Q: The target is a polymerase beta nucleotidyltransferase domain-containing protein from Pilibacter termitis: MVYTIEEIKEKVRPIAEKYEVPKIYIFGSYAKGQADSESDVDILYQKKGSKVIGFVKYEFQEELEKTLGLETDIITLESLNHEKNREHLPLFIGRVEHDKVLIYEK

The starting nanobody, numbered sequentially along its chain, is: QVQLVETGGGLVQPGGSLKLSCAASGSIVRKYAMGWYRQAPGKQRELVATMFKDGGTYSEDSVKGRFTISRDNAKNTVYLQMNSLKPEDTAVYYCNAFRFRLGIENYWGQGTQVTVSS

A model of the two together, with the target as the first chain:
């Protein structure tokens, strides 16, 4: 099963609204149009201004995985912008920033 | 828990070639960014090459054109083909698996020695 980006948008929208997430992007193989049946969904979201606080992130991830029926990795814009992560993970962060595709904005 | 086992190191003459293998536990090489690092005596560990989940690759300038990272998803194994080896490539080579999911997951192998000497 390989989703289109539009199908991902449709499935993610109600979850983004429920958790009041301001922005959501995908990255990785789905964003590059290179996904196959074994691909997970890579999600980048804005935590600031959302209800995804503390341990709520586990519920958010679980709901995304249940709705998509696929393994889902979530990371935050705040974690990409954190100074220590930018110092130690410049290649990863650079690729995420280059490849990301906006799929939801409040 | 991810376990990584490197093989293929050894002694080789300058200009020679070696192919390193990194066997990973489970079916994980498609879920992690897989990398090769090296550490020479008295030096800090440095990145050599990375394969991202999407299959894109990066190689450090000092090895670009000489070293090639590849993977075999069916065997859950990552390779480093090292050509035109130089004495300065002498180091312990480590396999690394990296994933950023809710937090950073970072796993290392035990390392395999590569010695380039005439």
């Amino acid at each position: 099963m390989v989703y289109t980006i539009e199908e991902i948008k449709e499935k993610v929208r109600p979850i983004a609204e429920k958790y009041e997430v301001p922005k959501i992007y995908i990255f990785g193989s789905y964003a590059k149009g290179q996904a196959d049946s074994e691909s997970d969904v890579d999600i980048l979201y804005q935590k600031k201004g959302s209800k995804v606080i503390g341990f709520v992130k586990y519920e958010f991830q679980e709901e995304l995985e249940k709705t998509l029926g696929l393994e889902t990795d979530i990371i935050t814009l705040e974690s990409l912008n954190h100074e220590k992560n930018r110092e130690h993970l410049p290649l990863f962060i650079g690729r995420v920033e280059h490849d990301k595709v906006l799929i939801y904005e409040k | 828990q991810v376990q990584l086992v490197e093989t293929g190191g050894g002694l080789v003459q300058p200009g020679g070639s070696l192919k390193l293998s990194c066997a990973a536990s489970g079916s994980i090489v498609r879920k992690y960014a897989m990398g090769w690092y090296r550490q020479a005596p008295g030096k800090q560990r440095e990145l050599v090459a990375t394969m991202f989940k999407d299959g894109g690759t990066y190689s450090e300038d000092s090895v670009k054109g000489r070293f090639t990272i590849s993977r075999d998803n069916a065997k859950n194994t990552v390779y480093l083909q090292m050509n035109s080896l130089k004495p300065e490539d002498t180091a312990v080579y480590y396999c690394n698996a990296f994933r950023f999911r809710l937090g950073i997951e970072n796993y290392w192998g035990q390392g395999t020695q590569v010695t380039v000497s005439s």

A: Every structure and binding outcome here is a model's prediction, with no assay behind it.

Q: How does the R30S, F100I mutant compare with the starting design?

A: Its predicted binding falls far short. Arg30 in CDR1 had a salt bridge to the target's Asp36, and Phe100 in CDR3 rested against the target's Ile75, Ser79, Leu89 and Phe92. The mutant cannot be placed reliably, and either loss could be responsible.

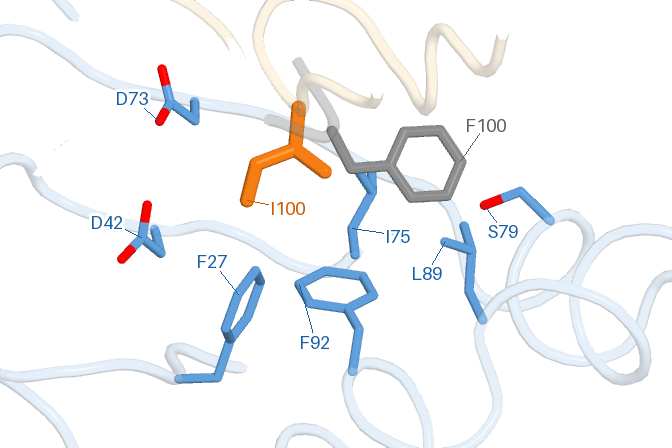
F100I beside the target's Ile75, Leu89 and Phe92, with the old side chain gray, the new one orange and target residues blue. These views use one predicted model apiece and draw its polar contacts as dashes; the text counts only contacts that most of the models share.

Q: Would F52W with I104N strengthen the grip?

A: No, the predicted grip is far weaker. Phe52 in CDR2 lay against the target's Arg95, and Ile104 in CDR3 against its Leu89. Extra bulk at one and polarity at the other might disturb packing, but no dependable structure emerges.

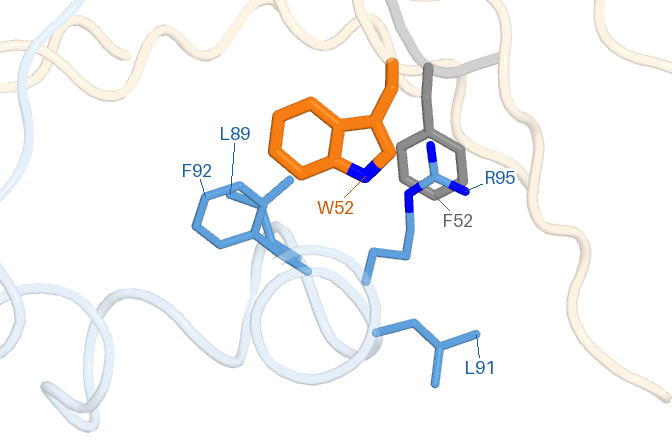
F52W near the target's Leu91, Phe92 and Arg95.

Q: Should I prioritize A33V?

A: There is no particular reason to, as predicted binding is about unchanged. In CDR1, valine reaches the target's Phe92, where alanine had no steady contact. CDR3 meanwhile loses contacts, including Ile104 against the target's Leu89, perhaps cancelling the gain.

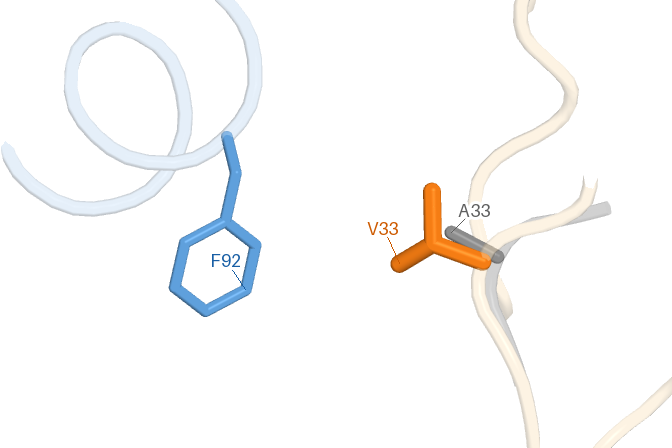
A33V beside the target's Phe92.

Q: Summarise the binding consequence of K53R.

A: Predicted binding is reduced. Arginine keeps this CDR2 lysine's salt bridges to the target's Asp40, Asp42 and Asp73, but the binder's Arg101 loses its bridge to the target's Glu71. The bulkier charged group may disturb the surrounding network.

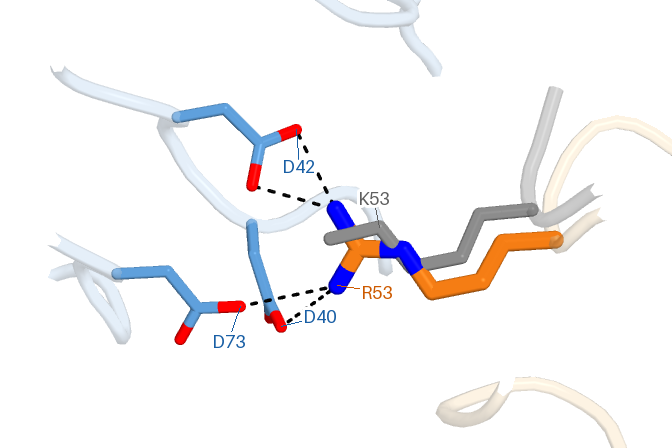
K53R with the target's Asp40, Asp42 and Asp73.

Q: Does Y58N impair binding?

A: Yes, severely, according to the prediction. Asparagine at this CDR2 position still touches the target's Leu91, but a polar amide is probably a poor partner for leucine. Despite new contacts elsewhere, CDR3 loses its links to the target's Glu71 and Ile74.

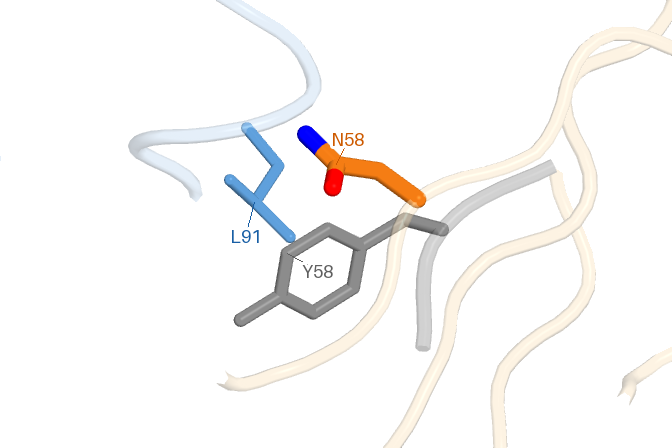
Y58N beside the target's Leu91.

Q: Would swapping to D54H with R99K improve our hit?

A: No, it is a large predicted setback. Asp54 in CDR2 paired with the target's Lys32 and Arg95, and Arg99 in CDR3 with its Asp40, Glu71 and Asp73. Histidine removes a negative charge and lysine offers fewer hydrogen bonds, though the binding mode is too uncertain to say which matters.

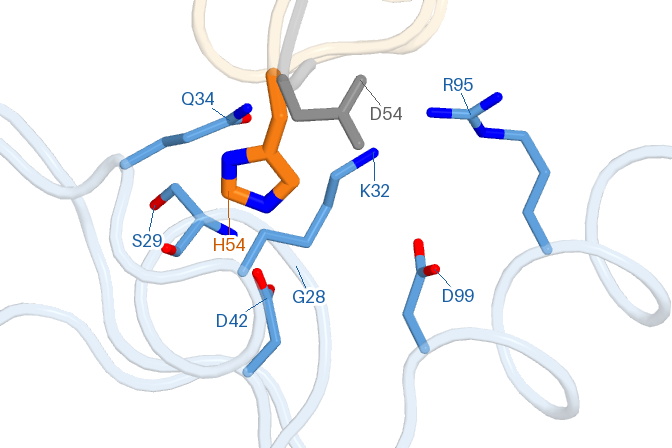
D54H laid onto the earlier design's pose, near the target's Lys32, Arg95 and Asp99.

Q: How does Y58G with L102A compare with the best design so far?

A: It is predicted to outperform it, and both mutations carry forward. Gly58 only grazes the target's Leu91. Ala102 in CDR3 retains leucine's contacts with the target's Lys57, Tyr58, Gln61 and Ile74, while its backbone hydrogen bond moves from Ile74 to Lys57.

The framework also engages, with Tyr37 bonding to the backbone of the target's His88 and Leu47 meeting its Pro90 and Leu91. Smaller side chains may let the nanobody settle closer, but neither mutation can be credited alone.

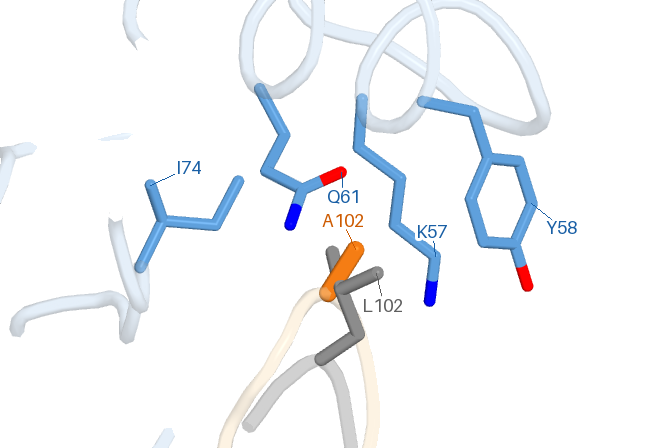
L102A among the target's Lys57, Tyr58, Gln61 and Ile74.

Q: Would F52E with R101Y strengthen the grip?

A: No, the computed grip is much weaker, with no convincing placement. Phe52 covered the target's Leu91, Phe92 and Arg95, and Arg101 in CDR3 bridged to its Glu65, Glu71 and Asp73. The mutant puts charge at a largely hydrophobic patch and removes it from an acidic one, both plausible costs.

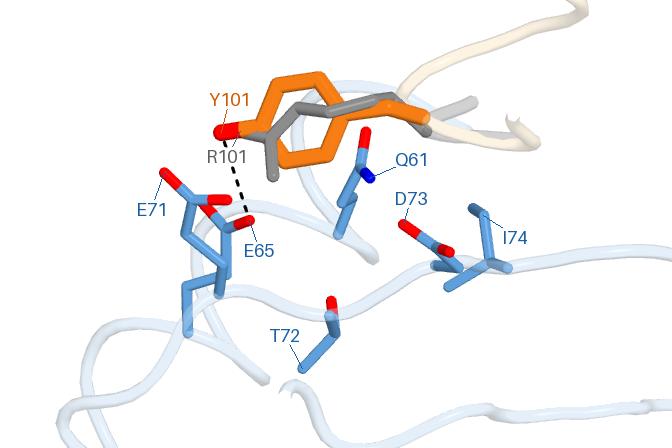
R101Y near the target's Glu65, Glu71 and Asp73.

Q: Should I prioritize the G56R, G58S, F100Y, R101D mutant?

A: No, predicted binding falls steeply and the complex is poorly defined. The CDR2 glycines only brushed the target's Arg95 and Leu91, while Phe100 sat on a hydrophobic patch. Asp101 would face the acids that attracted arginine, so repulsion is one possible cause among several.

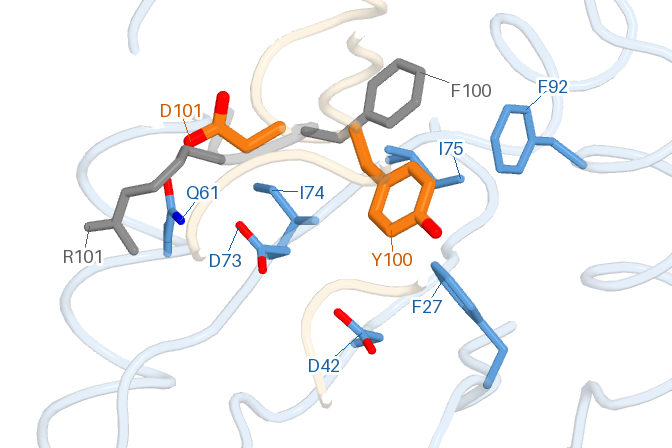
F100Y and R101D near the target's Asp73, Ile75 and Phe92.

Q: Summarise the binding consequence of A102V.

A: Modelled binding is reduced. Valine touches the same target residues as alanine but loses the backbone hydrogen bond to the target's Lys57. Its branched side chain may keep the loop from sitting as closely.

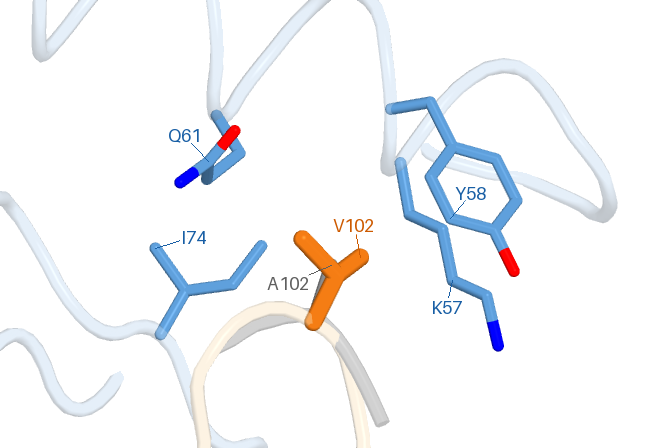
A102V among the target's Lys57, Tyr58, Gln61 and Ile74.

Q: Does R99K alone impair binding?

A: Yes, predicted binding is impaired. Arginine spanned the target's Asp40, Glu71 and Asp73, whereas lysine holds only Glu71. The site appears to need arginine's broad guanidinium group as well as its charge.

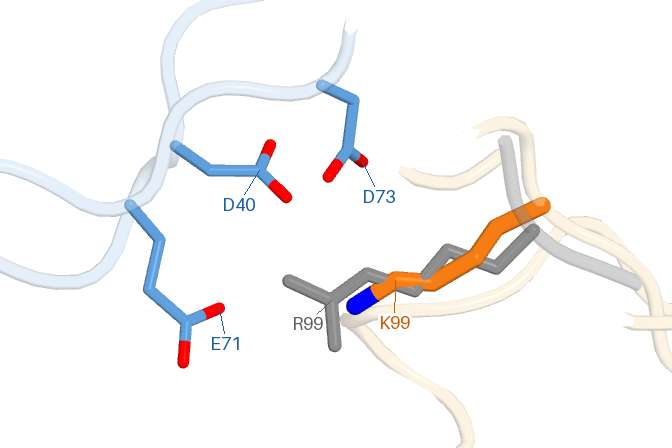
R99K with the target's Asp40, Glu71 and Asp73.

Q: Would swapping to K31W with F98E improve our hit?

A: No, a major setback is predicted, with no trustworthy arrangement. Lys31 in CDR1 only skimmed the target's Glu71 and Asp73, while Phe98 in CDR3 pressed against its Leu89 and Phe92. Burying glutamate there would probably be costly, though tryptophan may contribute.

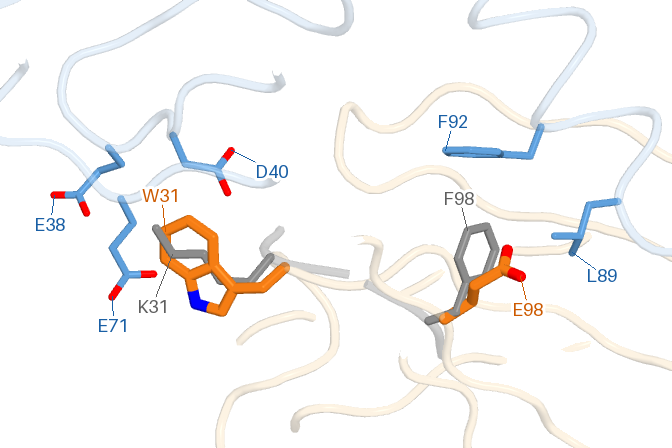
F98E and K31W near the target's Leu89, Phe92 and Glu71.

Q: How does F100K with G103D compare with the best design so far?

A: It falls far short in predicted affinity. Replacing a CDR3 glycine that hardly touched the target, Asp103 gains a salt bridge to the target's Lys57 and a hydrogen bond to its Tyr58. Lys100 keeps its backbone bond to the target's Ile74 but leaves Leu89 and Phe92. The polar gains apparently cannot replace the aromatic packing.

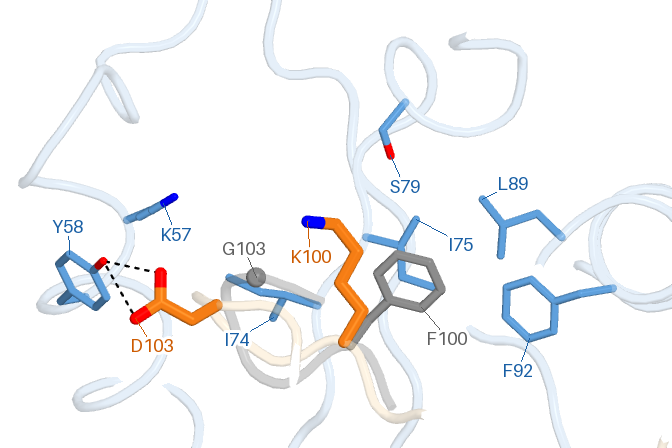
F100K and G103D near the target's Lys57, Tyr58, Ile75 and Phe92.

Q: Would I28P, V29I, Y32F and M34T together strengthen the grip?

A: Yes, predicted binding strengthens, and all four carry forward. None of these CDR1 positions steadily touches the target, before or after, so their contacts do not explain the gain. Loop reshaping might, since the binder's Ala33 now meets the target's Phe92 and Arg101 meets its Gln61, although some contacts with its Ile74 are lost.

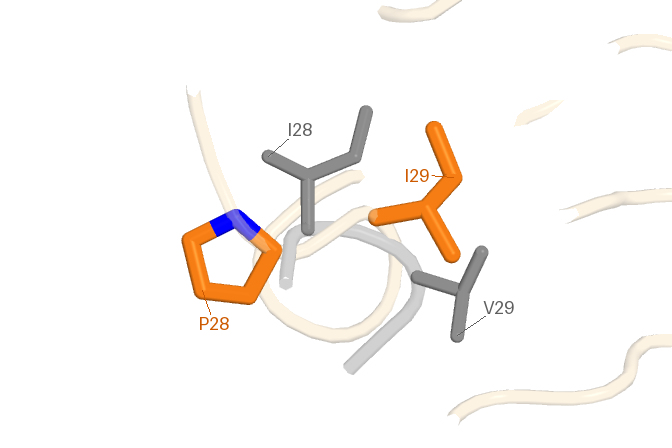
I28P and V29I, with no target residue close enough to be drawn.

Q: Should I prioritize A33V on this background?

A: Yes, predicted binding rises, and Val33 carries forward. Alanine already touches the target's Phe92, and valine may fill that space more fully. This mutation was neutral earlier, so its value seems to depend on its surroundings.

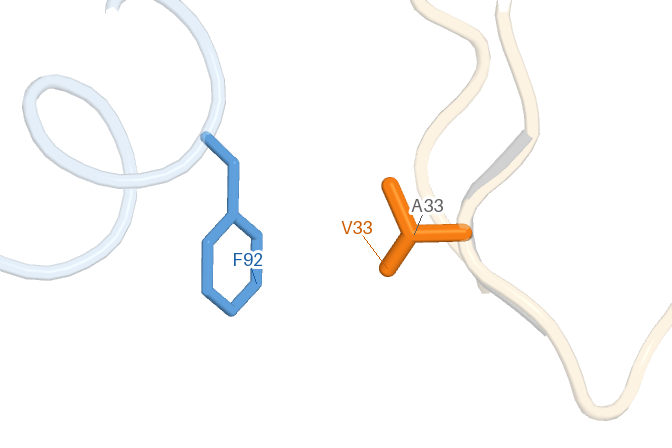
A33V next to the target's Phe92.

Q: Summarise the binding consequence of I29V with A102L.

A: Binding is predicted to be reduced. Position 29 still has no steady target contact. Leu102 holds the target's Gln61 but loses Lys57 and Tyr58, and the binder's Phe100 slips off the target's Leu89. This fits a preference for alanine at 102, although I29V could share the cost.

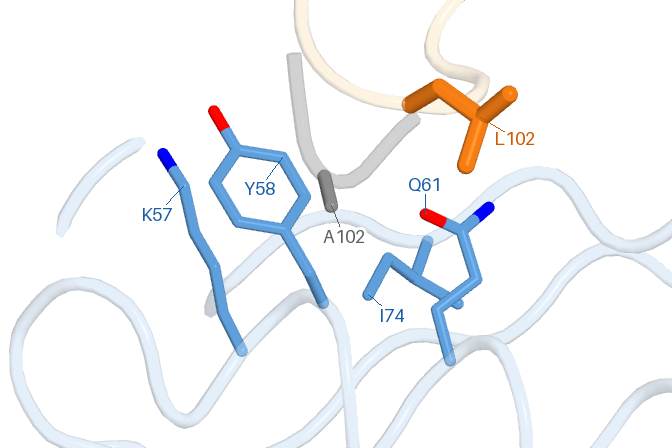
A102L near the target's Lys57, Tyr58, Gln61 and Ile74.

Q: Does the D54Y, F100L, A102K, G103P mutant impair binding?

A: Yes, predicted binding is badly impaired, and no reliable complex forms in the model. The mutant gives up Asp54's salt bridges and Phe100's ring, puts lysine near the target's Lys57, and stiffens CDR3 with proline. Their effects cannot be separated.

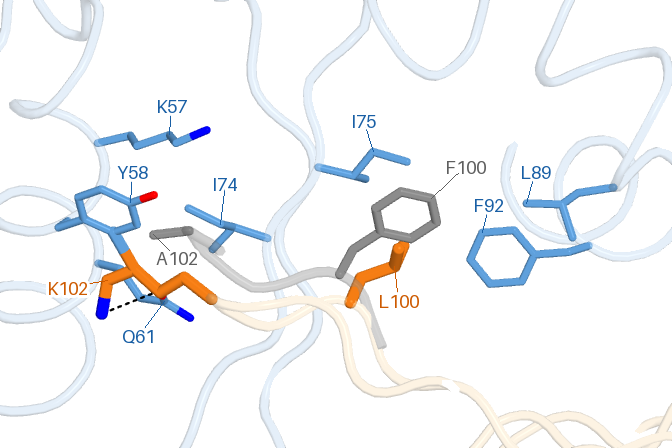
F100L and A102K near the target's Lys57, Gln61, Leu89 and Phe92.

Q: Which design is best overall?

A: It carries I28P, V29I, Y32F, A33V, M34T, Y58G and L102A, and is predicted to bind far better than the start: QVQLVETGGGLVQPGGSLKLSCAASGSPIRKFVTGWYRQAPGKQRELVATMFKDGGTGSEDSVKGRFTISRDNAKNTVYLQMNSLKPEDTAVYYCNAFRFRAGIENYWGQGTQVTVSS

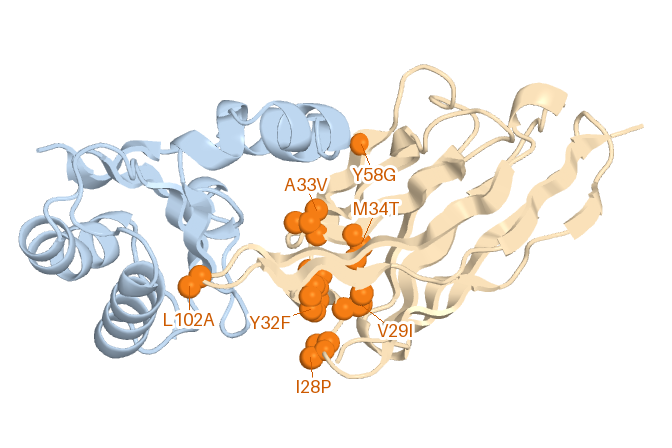
The final complex, with the target pale blue, the binder pale orange and side chains that differ from the start as orange spheres.

Q: What does this target want from a binder?

A: The predictions favor positive side chains facing the target's acidic patch of Asp40, Asp42, Glu65, Glu71 and Asp73, supplied by the binder's Lys53, Arg99 and Arg101. Identity matters, with lysine preferred at 53 and arginine at 99. The binder's Asp54 complements the target's Lys32 and Arg95.

They also favor hydrophobic cover for the target's Ile75, Leu89, Leu91 and Phe92, from the binder's Phe52, Phe98, Phe100 and Val33, with framework Tyr37 and Leu47 reaching the target's His88 and Pro90. A small alanine suits binder position 102, alongside glycine at 58 and the altered CDR1.

They argue against asparagine at 58 and side chains larger than alanine at 102. Replacing those phenylalanines, Asp54 or Arg101 also looks risky, though that evidence comes only from combined mutations.